# Reshaping a nanobody against glycoprotein FP21

The target is glycoprotein FP21 from Reticulomyxa filosa. Its site combines largely nonpolar helical surfaces with neighboring loops that offer lysines and exposed backbone.

Target sequence: MLIVTDPSTTEIPVKKVKGDILALIVDYLKHHDGKVPAEIAKPIRSVKMEKIVEDKWDADFINNMSKKVIFQVILGANYMDVPSLLHLGCAKIATLIKGKSPDEIKQILSDDSDKVETKTDA

Starting nanobody: QVQLQESGGGLVQAGGSLRLSCAASGNISRFLRMGWYRQAPGKEREFVAGILAIFTDYADSVKGRFTISRDNAKNTVYLQMNSLKPEDTAVYYCAALELPDLNAYWGQGTQVTVSS

In silico complex, binder last:
Amino acid sequence: MLIVTDPSTTEIPVKKVKGDILALIVDYLKHHDGKVPAEIAKPIRSVKMEKIVEDKWDADFINNMSKKVIFQVILGANYMDVPSLLHLGCAKIATLIKGKSPDEIKQILSDDSDKVETKTDA
Amino acid sequence: QVQLQESGGGLVQAGGSLRLSCAASGNISRFLRMGWYRQAPGKEREFVAGILAIFTDYADSVKGRFTISRDNAKNTVYLQMNSLKPEDTAVYYCAALELPDLNAYWGQGTQVTVSS
């Protein structure tokens, strides 16, 4: 697993899942109402989330987030043990960073000036 | 804080196979992405394979021949290289991005030489 999910060894400080990020995670959980969404297909064959996930709501949900928000949702989903949301966020990041070096990835994920709406150019 | 150590390189005949390993140390639970890169003599370092959670990605030149995998219990990433060609000759580097600060870490590299 990319991120450790063992509750006894995984610590996010009490305030690390900020209210805005927690609200997003709660919205996701409410939408799915305790049901497990379909697994995201591997390998990822598109840069368009609408073609990667079965639930259009999930695609819209992740596409409306900035890159920095997606990163925080990934960390929060890992902390709260929500693997389907962790994978949704990671799938979106995977479409953005395909083939990139670690330094390029850091630039891509640190720069919120690049909107997710550029997805049509892939 | 994170240190990456590659192993498994060496000399192999064309058509042969090698398995590279990248063992991580330090605060290993925080990797967002790990990957393999290579640099042939006189060329720029290039992407080979990456893994992010359950999602993998490959350079076109290695698709179908190379497989990246991760063993979280051993904190190790592997690159299985099959059907090796002389063009695969390079120094292979493991790289990782650590959460939450996205610090980049590189191994020292391991030489792979494919003779015809």
């Amino acid at each position: 697993m990319l991120i450790v999910t063992d509750p006894s060894t995984t610590e996010i400080p009490v305030k690390k899942v900020k209210g805005d990020i927690l609200a997003l995670i709660v919205d996701y959980l409410k939408h799915h109402d305790g049901k497990v969404p379909a697994e995201i297909a591997k390998p990822i064959r598109s840069v368009k989330m609408e073609k990667i996930v079965e639930d259009k709501w999930d695609a819209d949900f992740i596409n409306n987030m900035s890159k920095k928000v997606i990163f925080q949702v990934i960390l929060g989903a890992n902390y709260m043990d929500v693997p389907s949301l962790l994978h949704l966020g990671c799938a979106k990041i995977a479409t953005l960073i395909k083939g990139k070096s670690p330094d390029e990835i850091k630039q891509i994920l640190s720069d919120d000036s690049d909107k997710v709406e550029t997805k049509t150019d892939a | 804080q994170v240190q990456l150590q590659e192993s498994g390189g060496g000399l192999v005949q064309a058509g042969g196979s090698l398995r590279l390993s990248c063992a991580a140390s330090g605060n290993i639970s925080r990797f967002l992405r790990m990957g393999w890169y290579r640099q042939a003599p006189g060329k720029e370092r290039e992407f080979v394979a990456g893994i992010l959670a359950i999602f993998t990605d490959y350079a076109d030149s290695v698709k179908g021949r190379f497989t990246i995998s991760r063993d979280n219990a051993k904190n190790t990433v592997y690159l299985q290289m099959n059907s090796l060609k002389p063009e695969d000759t390079a120094v292979y580097y493991c790289a990782a991005l650590e959460l939450p600060d996205l610090n980049a870490y590189w191994g020292q590299g391991t030489q792979v030489t494919v003779s015809s």

All structures and binding outcomes here are computed, and none is measured. Numbering runs sequentially along each chain, with no antibody scheme, and CDR1, CDR2 and CDR3 are the nanobody's binding loops. Each step alters the current lead, initially the starting nanobody, and its changes are kept only if predicted binding improves.

## Step 1: A53L/D57P

In CDR2, A53 touches target C90, while D57 forms a salt bridge with target K98 and a hydrogen bond to the G99 backbone. Does A53L/D57P improve binding over the current lead?

No, predicted binding declines sharply. No reliable complex emerges, so contacts cannot explain why. Leucine may crowd the site, or proline may distort the loop while removing its charge.

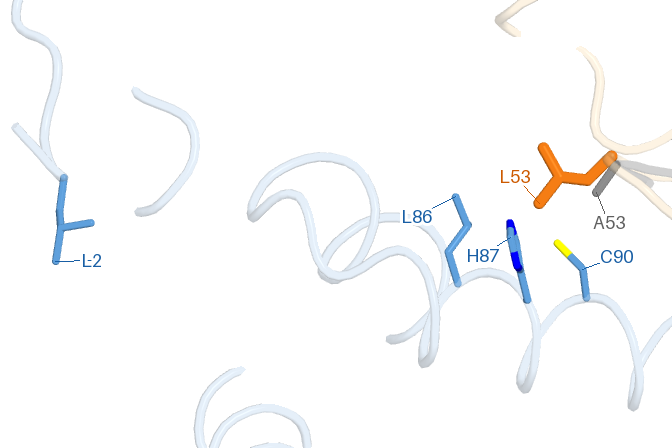
A53L near target L2, L86, H87 and C90, with the old side chain gray, the new one orange and target residues blue. In every panel, a dashed line is a polar contact in that particular model; a bond that most other predictions lack is treated as absent in the text.

## Step 2: L52M/F55G

In CDR2, L52 rests on target C90, I93 and I97, and F55 nestles among target I40, K42, I44, H87, C90 and A91. Which better describes L52M/F55G, a stronger binder or a weaker one?

Neither; it is predicted to bind equivalently. G55 loses the ring's contacts, but M52 adds target A94, and the binder resettles with I54 against target I44 and C90. This repacking may compensate.

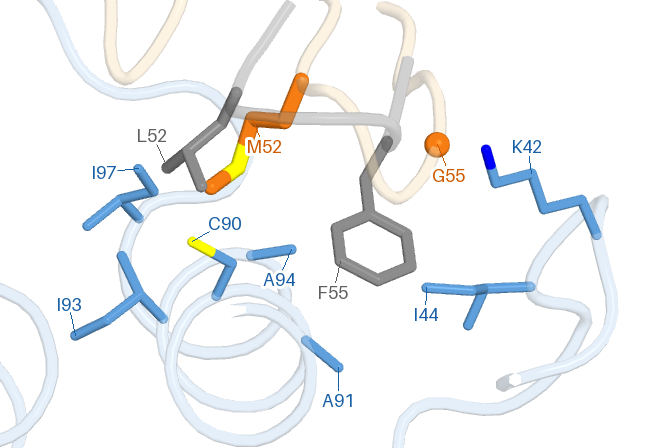
L52M/F55G with target K42, I44, C90, A94 and I97.

## Step 3: I54L/F55W

I54 in CDR2 touches target K42 and H87, as does its neighbor F55. How should I54L/F55W affect complex formation?

Complex formation is predicted to be disfavored. Both positions keep their partners, and W55 adds a hydrogen bond to the target's A41 backbone. The contacts do not explain the loss.

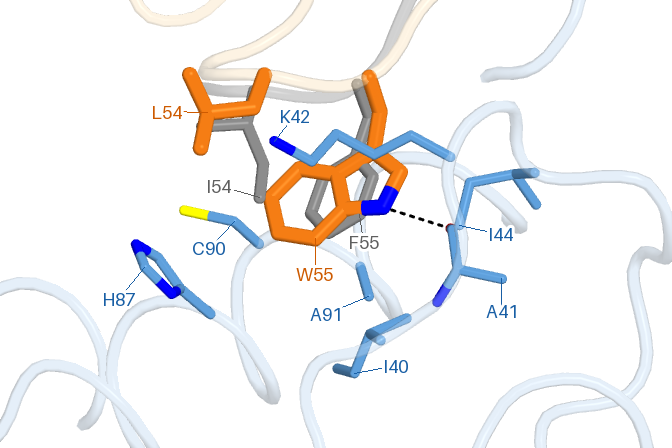
I54L/F55W with target A41, K42, H87 and C90.

## Step 4: F55L/D57N

F55 spans a target loop and helix, and D57 pairs with target K98. Would F55L/D57N make a stronger or weaker binder?

Weaker, by prediction. L55 misses target K42 and H87, and N57 only grazes target A94 and K98. Reduced packing and lost polar bonds probably outweigh the contacts gained elsewhere.

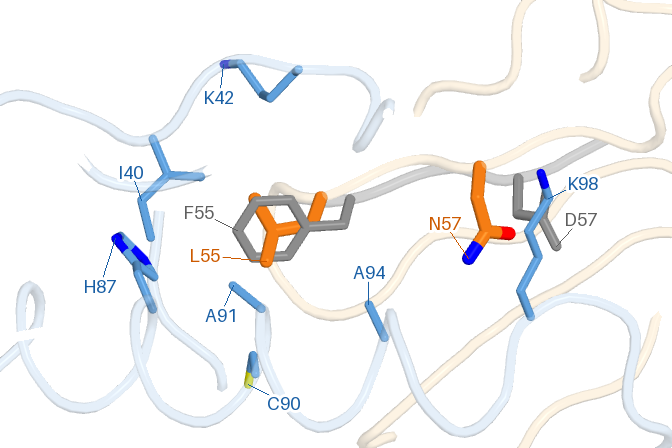
F55L/D57N with target K42, H87, A94 and K98.

## Step 5: F31N/F55I

F31 in CDR1 has no lasting partner, whereas F55 is well surrounded. Would F31N/F55I hurt binding?

No, little effect is predicted. N31 brushes target I74, L75 and L86, and I55 retains target I40, C90 and A91. The binder moves, bringing D57 to target I44 and Y58 to target P43, which may offset the smaller side chain.

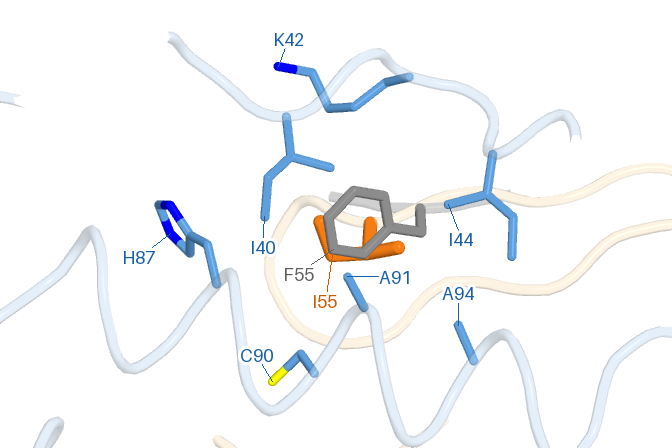
F55I with target I40, I44, C90 and A91.

## Step 6: D57G/L102F

D57 holds target K98 and G99, while L102 in CDR3 lies against target F71, K106 and L109. Does D57G/L102F improve on the current lead?

No, modelled binding declines. F102 keeps the same partners, but G57 lets go of the target. Losing aspartate's bonds is a plausible cause, though neither change is tested alone.

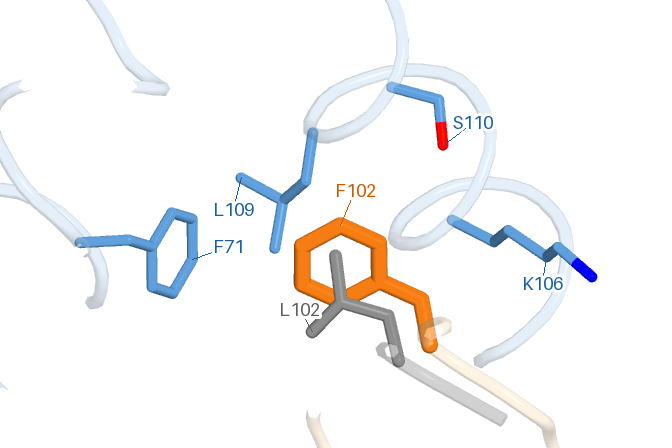
L102F with target F71, K106, L109 and S110.

## Step 7: A53S/P100I

A53 meets target C90, and P100 in CDR3 skims target F71 and L75. Is A53S/P100I better described as stronger or weaker than the current lead?

Neither; computed binding is equivalent. S53 still meets target C90, and I100 finds no stable partner. Serine is probably small enough to fit where alanine does.

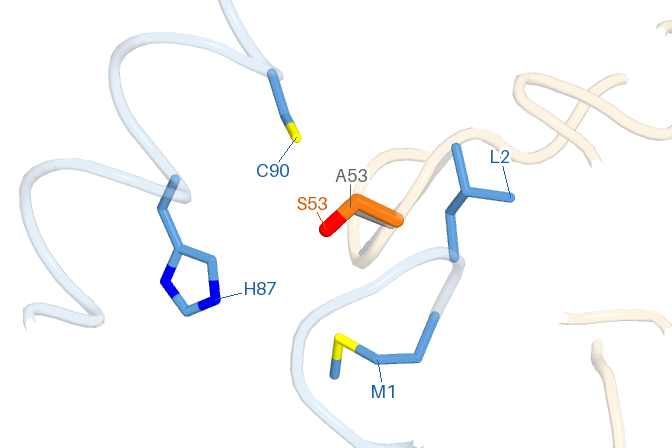
A53S with target M1, L2, H87 and C90.

## Step 8: D57E/D101S

D57 pairs with target K98, and D101 in CDR3 lightly contacts target K106. What should D57E/D101S do to complex formation?

It is predicted to leave it about the same. S101 disengages, and E57 loses the salt bridge but still touches target K98 and bonds to the G99 backbone. The longer acid seems an adequate substitute.

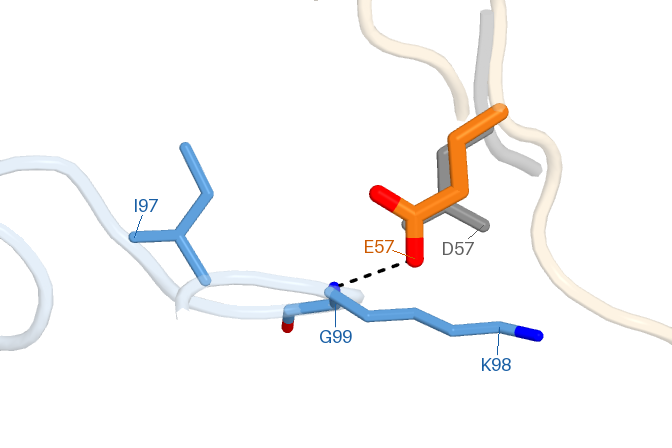
D57E with target I97, K98 and G99.

## Step 9: F55D/D57S

F55 covers nonpolar target residues including I40 and A91, and D57 bonds to target K98 and G99. Would you call F55D/D57S stronger or weaker?

Much weaker, as modelled. The binder reorients, with D55 bonding to target K98 and the I44 backbone, while S57 merely touches that lysine. These polar bonds apparently cannot replace the ring's packing and the original aspartate's grip.

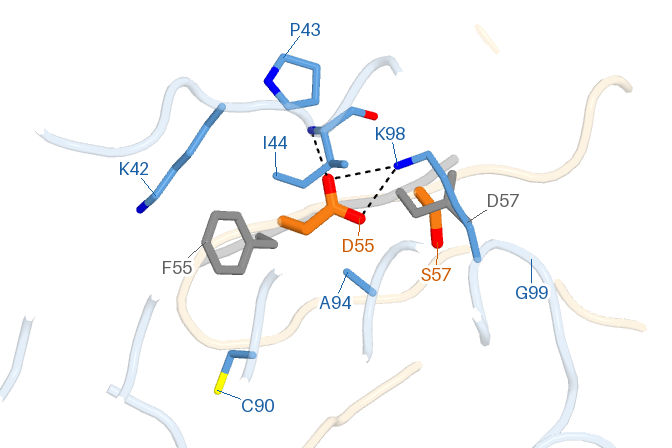
F55D/D57S with target I44, A94, K98 and G99.

## Step 10: S29D/A53S

S29 in CDR1 makes no persistent contact, and A53 sits against target C90. Would S29D/A53S hurt binding?

No, it is predicted to help, and this variant becomes the current lead. D29 also lacks a partner and S53 keeps target C90, so contacts leave the gain unexplained. The neutral result of A53S/P100I hints at a role for D29 without isolating it.

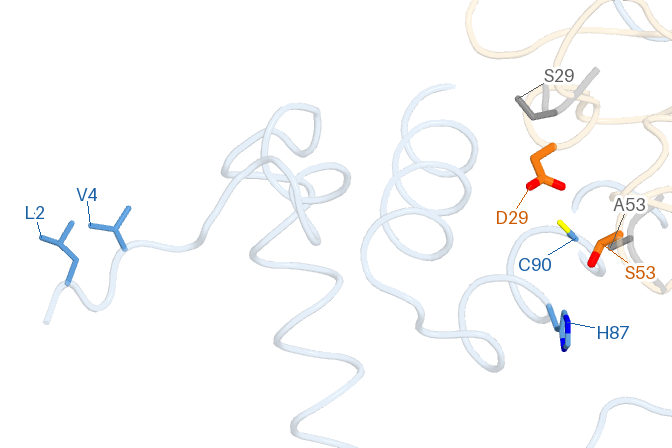
S29D/A53S with target L2, V4, H87 and C90.

## Step 11: F31L/L52F

F31 has no regular partner, while L52 now covers target C90, I93, A94 and I97. Does F31L/L52F improve binding over the current lead?

Yes, predicted binding improves, and both changes are carried forward. L31 grazes target I74, and F52 lies on target C90, I93 and I97. Binder T56 gains backbone-to-backbone hydrogen bonds with target K42 and I44, suggesting that the pair seats CDR2 better against that loop.

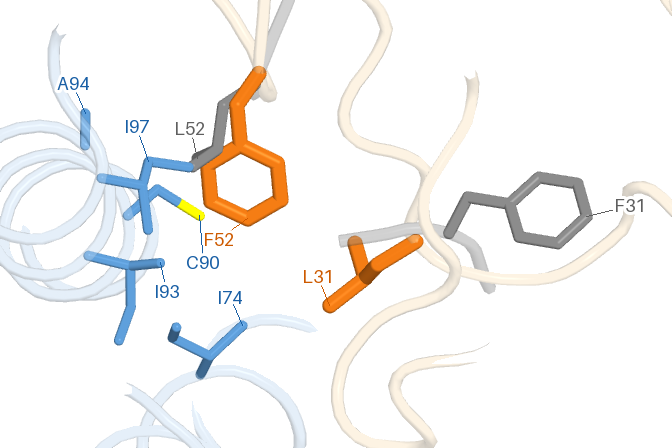
F31L/L52F with target I74, C90, I93, A94 and I97.

## Step 12: R33D/D57Q

R33 in CDR1 touches target I97 and I105 and bonds to the K100 backbone, while D57 engages target K98 and G99. Which describes R33D/D57Q, a stronger binder or a weaker one?

A weaker one is predicted. Q57 hydrogen-bonds to the target backbone at A94, K98 and G99, but D33 retains only target I97. Losing arginine's reach, the charge at position 57, or both may cost more than the new bonds return.

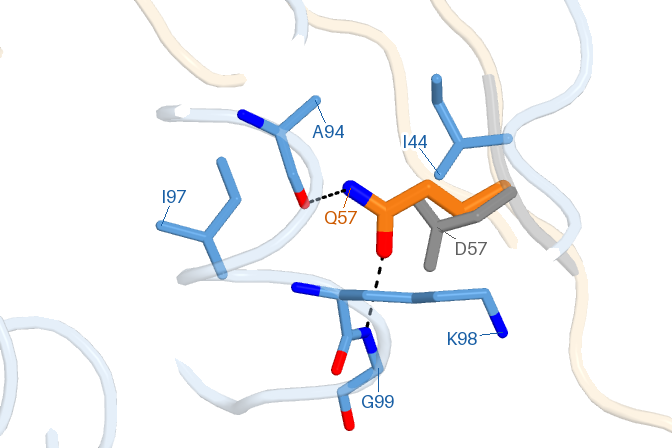
D57Q with target A94, I97, K98 and G99.

## Step 13: F55L/L99Y

F55 links the target's I40–I44 loop to the helix around C90, and L99 in CDR3 touches target F71. How should complex formation respond to F55L/L99Y?

It is predicted to be strongly disfavored. Y99 keeps target F71, but the binder moves and L55 reaches only target C90, A91 and A94. Losing the ring's hold on the loop probably contributes.

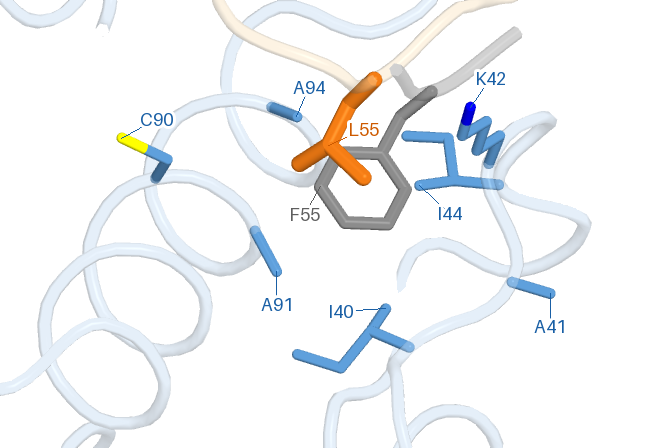
F55L with target I40, K42, I44, C90 and A94.

## Step 14: I54Y/F55M

I54 touches target H87, beside the pocket that F55 fills. Would I54Y/F55M give a stronger or weaker binder?

Far weaker, by prediction. Y54 meets target K42 and the I44 backbone, while M55 slides toward target T95 and K98. Framework Y37 loses its bond to target K100, so the rearrangement seems to unsettle more than CDR2.

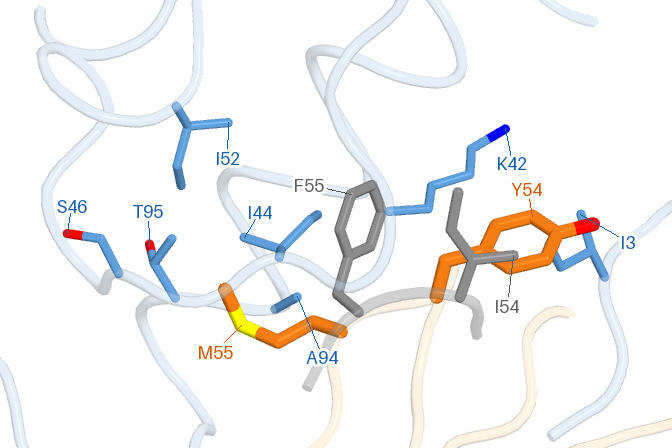
I54Y/F55M with target K42, I44, A94 and T95.

## Step 15: I54T/F55G

I54 and F55 together supply nonpolar bulk around target H87. Would I54T/F55G hurt binding?

Yes, it is predicted to hurt badly, and no dependable bound structure results. G55 is tolerated in step 2 alongside M52 and I54, so the problem here may be a lack of compensating neighbors.

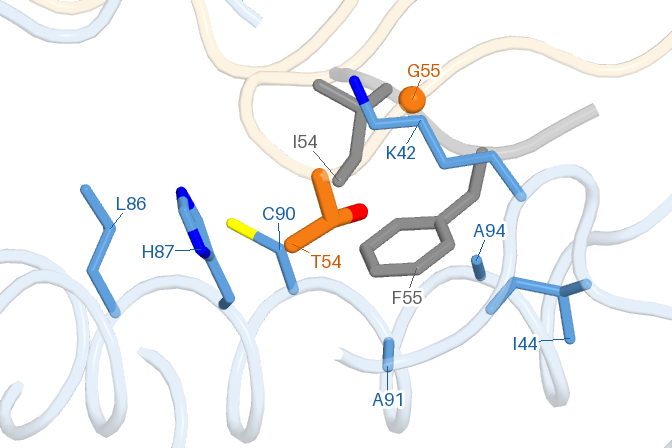
I54T/F55G with target K42, I44, H87 and C90.

## Step 16: R30S/L99R

R30 in CDR1 has no consistent contact, and L99 rests on target F71. Does R30S/L99R bind better than the current lead?

Yes, computed binding improves, making this the current lead. S30 stays unengaged, and R99 keeps target F71, plausibly because arginine can lie along an aromatic ring. Binder D57 regains its salt bridge to target K98, F52 reaches target A94, and A104 meets target P102. Neither change can take sole credit.

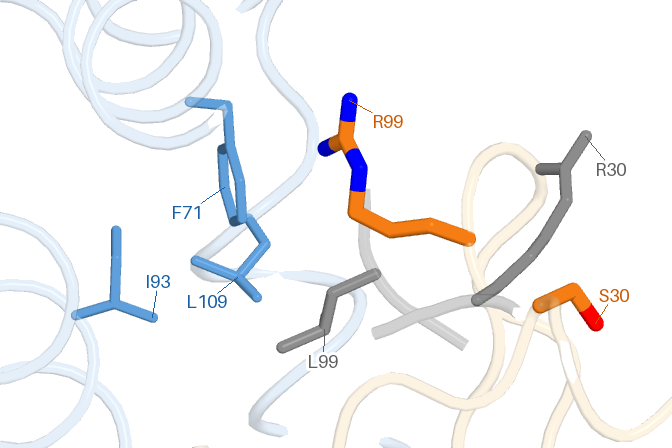
R30S/L99R with target F71, I93 and L109.

## Step 17: L97T/D101E

In CDR3, L97 contacts target I105, and D101 brushes target K106. Is L97T/D101E a stronger binder or a weaker one?

Neither; it is expected to bind equivalently. T97 only skims target P102 and I105, E101 still brushes target K106, and binder D57 loses its salt bridge. The weakened contacts seem to matter little here.

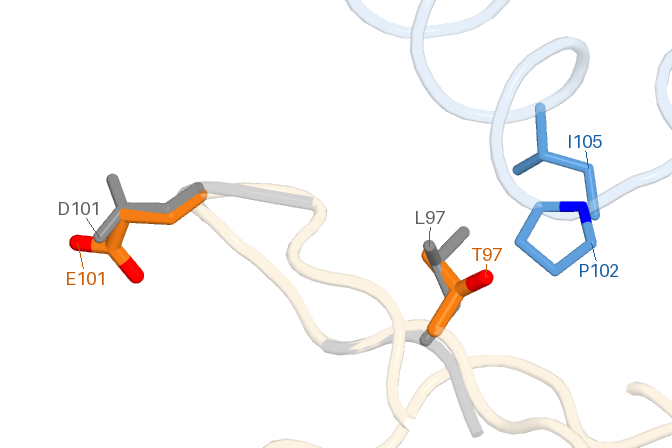
L97T/D101E with target P102 and I105.

## Step 18: L32A/A104R

L32 in CDR1 leans on target F71, and A104 in CDR3 on target P102. What would you predict for complex formation with L32A/A104R?

It is predicted to be heavily disfavored, with no trustworthy placement from which to read contacts. Alanine may leave a gap beside the ring, or arginine may crowd the proline.

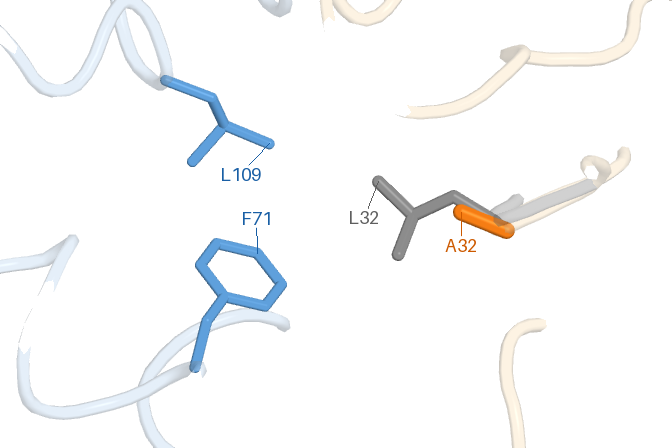
L32A, overlaid on the earlier design's pose, with target F71 and L109.

## Step 19: L32K/T56S

L32 touches target F71, and T56 in CDR2 pairs its backbone with target K42 and I44. Would you call L32K/T56S stronger or weaker?

Much weaker, as modelled. The binder moves, K32 leaves the target, and S56 only grazes target P43 and I44. Lysine may suit this nonpolar spot poorly, and serine lacks the branching that may keep the backbone extended.

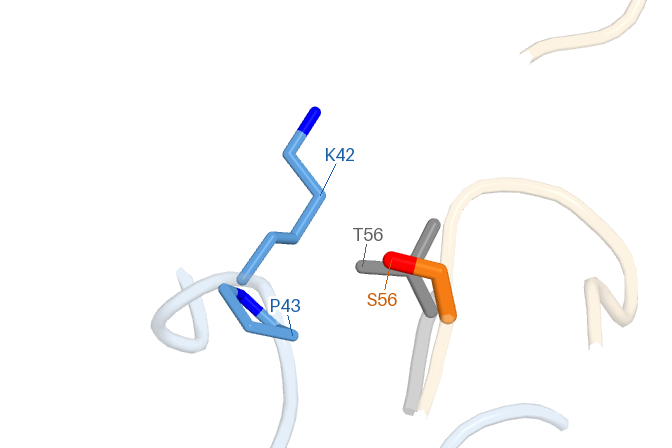
T56S with target K42 and P43.

## The resulting design

The best design comes from step 16 and carries S29D/R30S/F31L/L52F/A53S/L99R. It is predicted to bind far better than the start, with a confidently modelled interface.

Final sequence: QVQLQESGGGLVQAGGSLRLSCAASGNIDSLLRMGWYRQAPGKEREFVAGIFSIFTDYADSVKGRFTISRDNAKNTVYLQMNSLKPEDTAVYYCAALERPDLNAYWGQGTQVTVSS

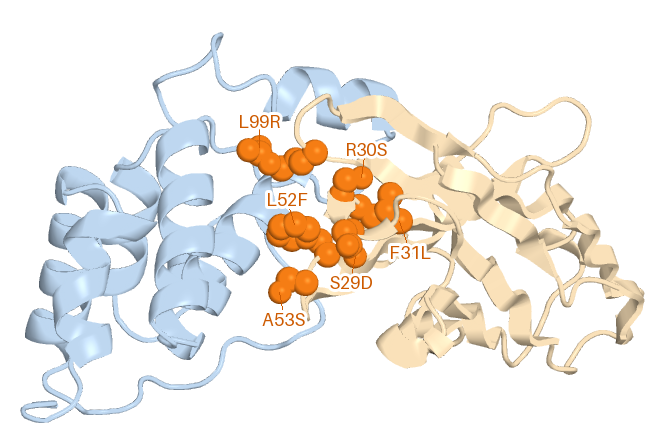
The whole final complex, with the target pale blue, the binder pale orange and side chains that differ from the start as orange spheres.

## What this target wants

The predictions favor a hydrophobic CDR2, with F52 on the target's C90–I97 helix, a small residue at 53, I54 beside target H87, and F55 between helix and loop. They also favor T56 pairing with the target backbone and an acid at 57 near target K98 and G99.

Around this core, the favored design places L32 and R99 on target F71, R33 across target I97 and I105, L102 against target K106 and L109, and Y37 and a small A104 at target P102. Changes at binder positions 29 to 31 accompany every predicted gain despite making little contact.

Because changes come in pairs, individual blame is uncertain. Still, the predictions argue against removing the acid at 57, replacing L32 with a small or charged residue, or shrinking 54 and 55 together. Variants lacking F55 at best break even, and only when the binder finds other contacts.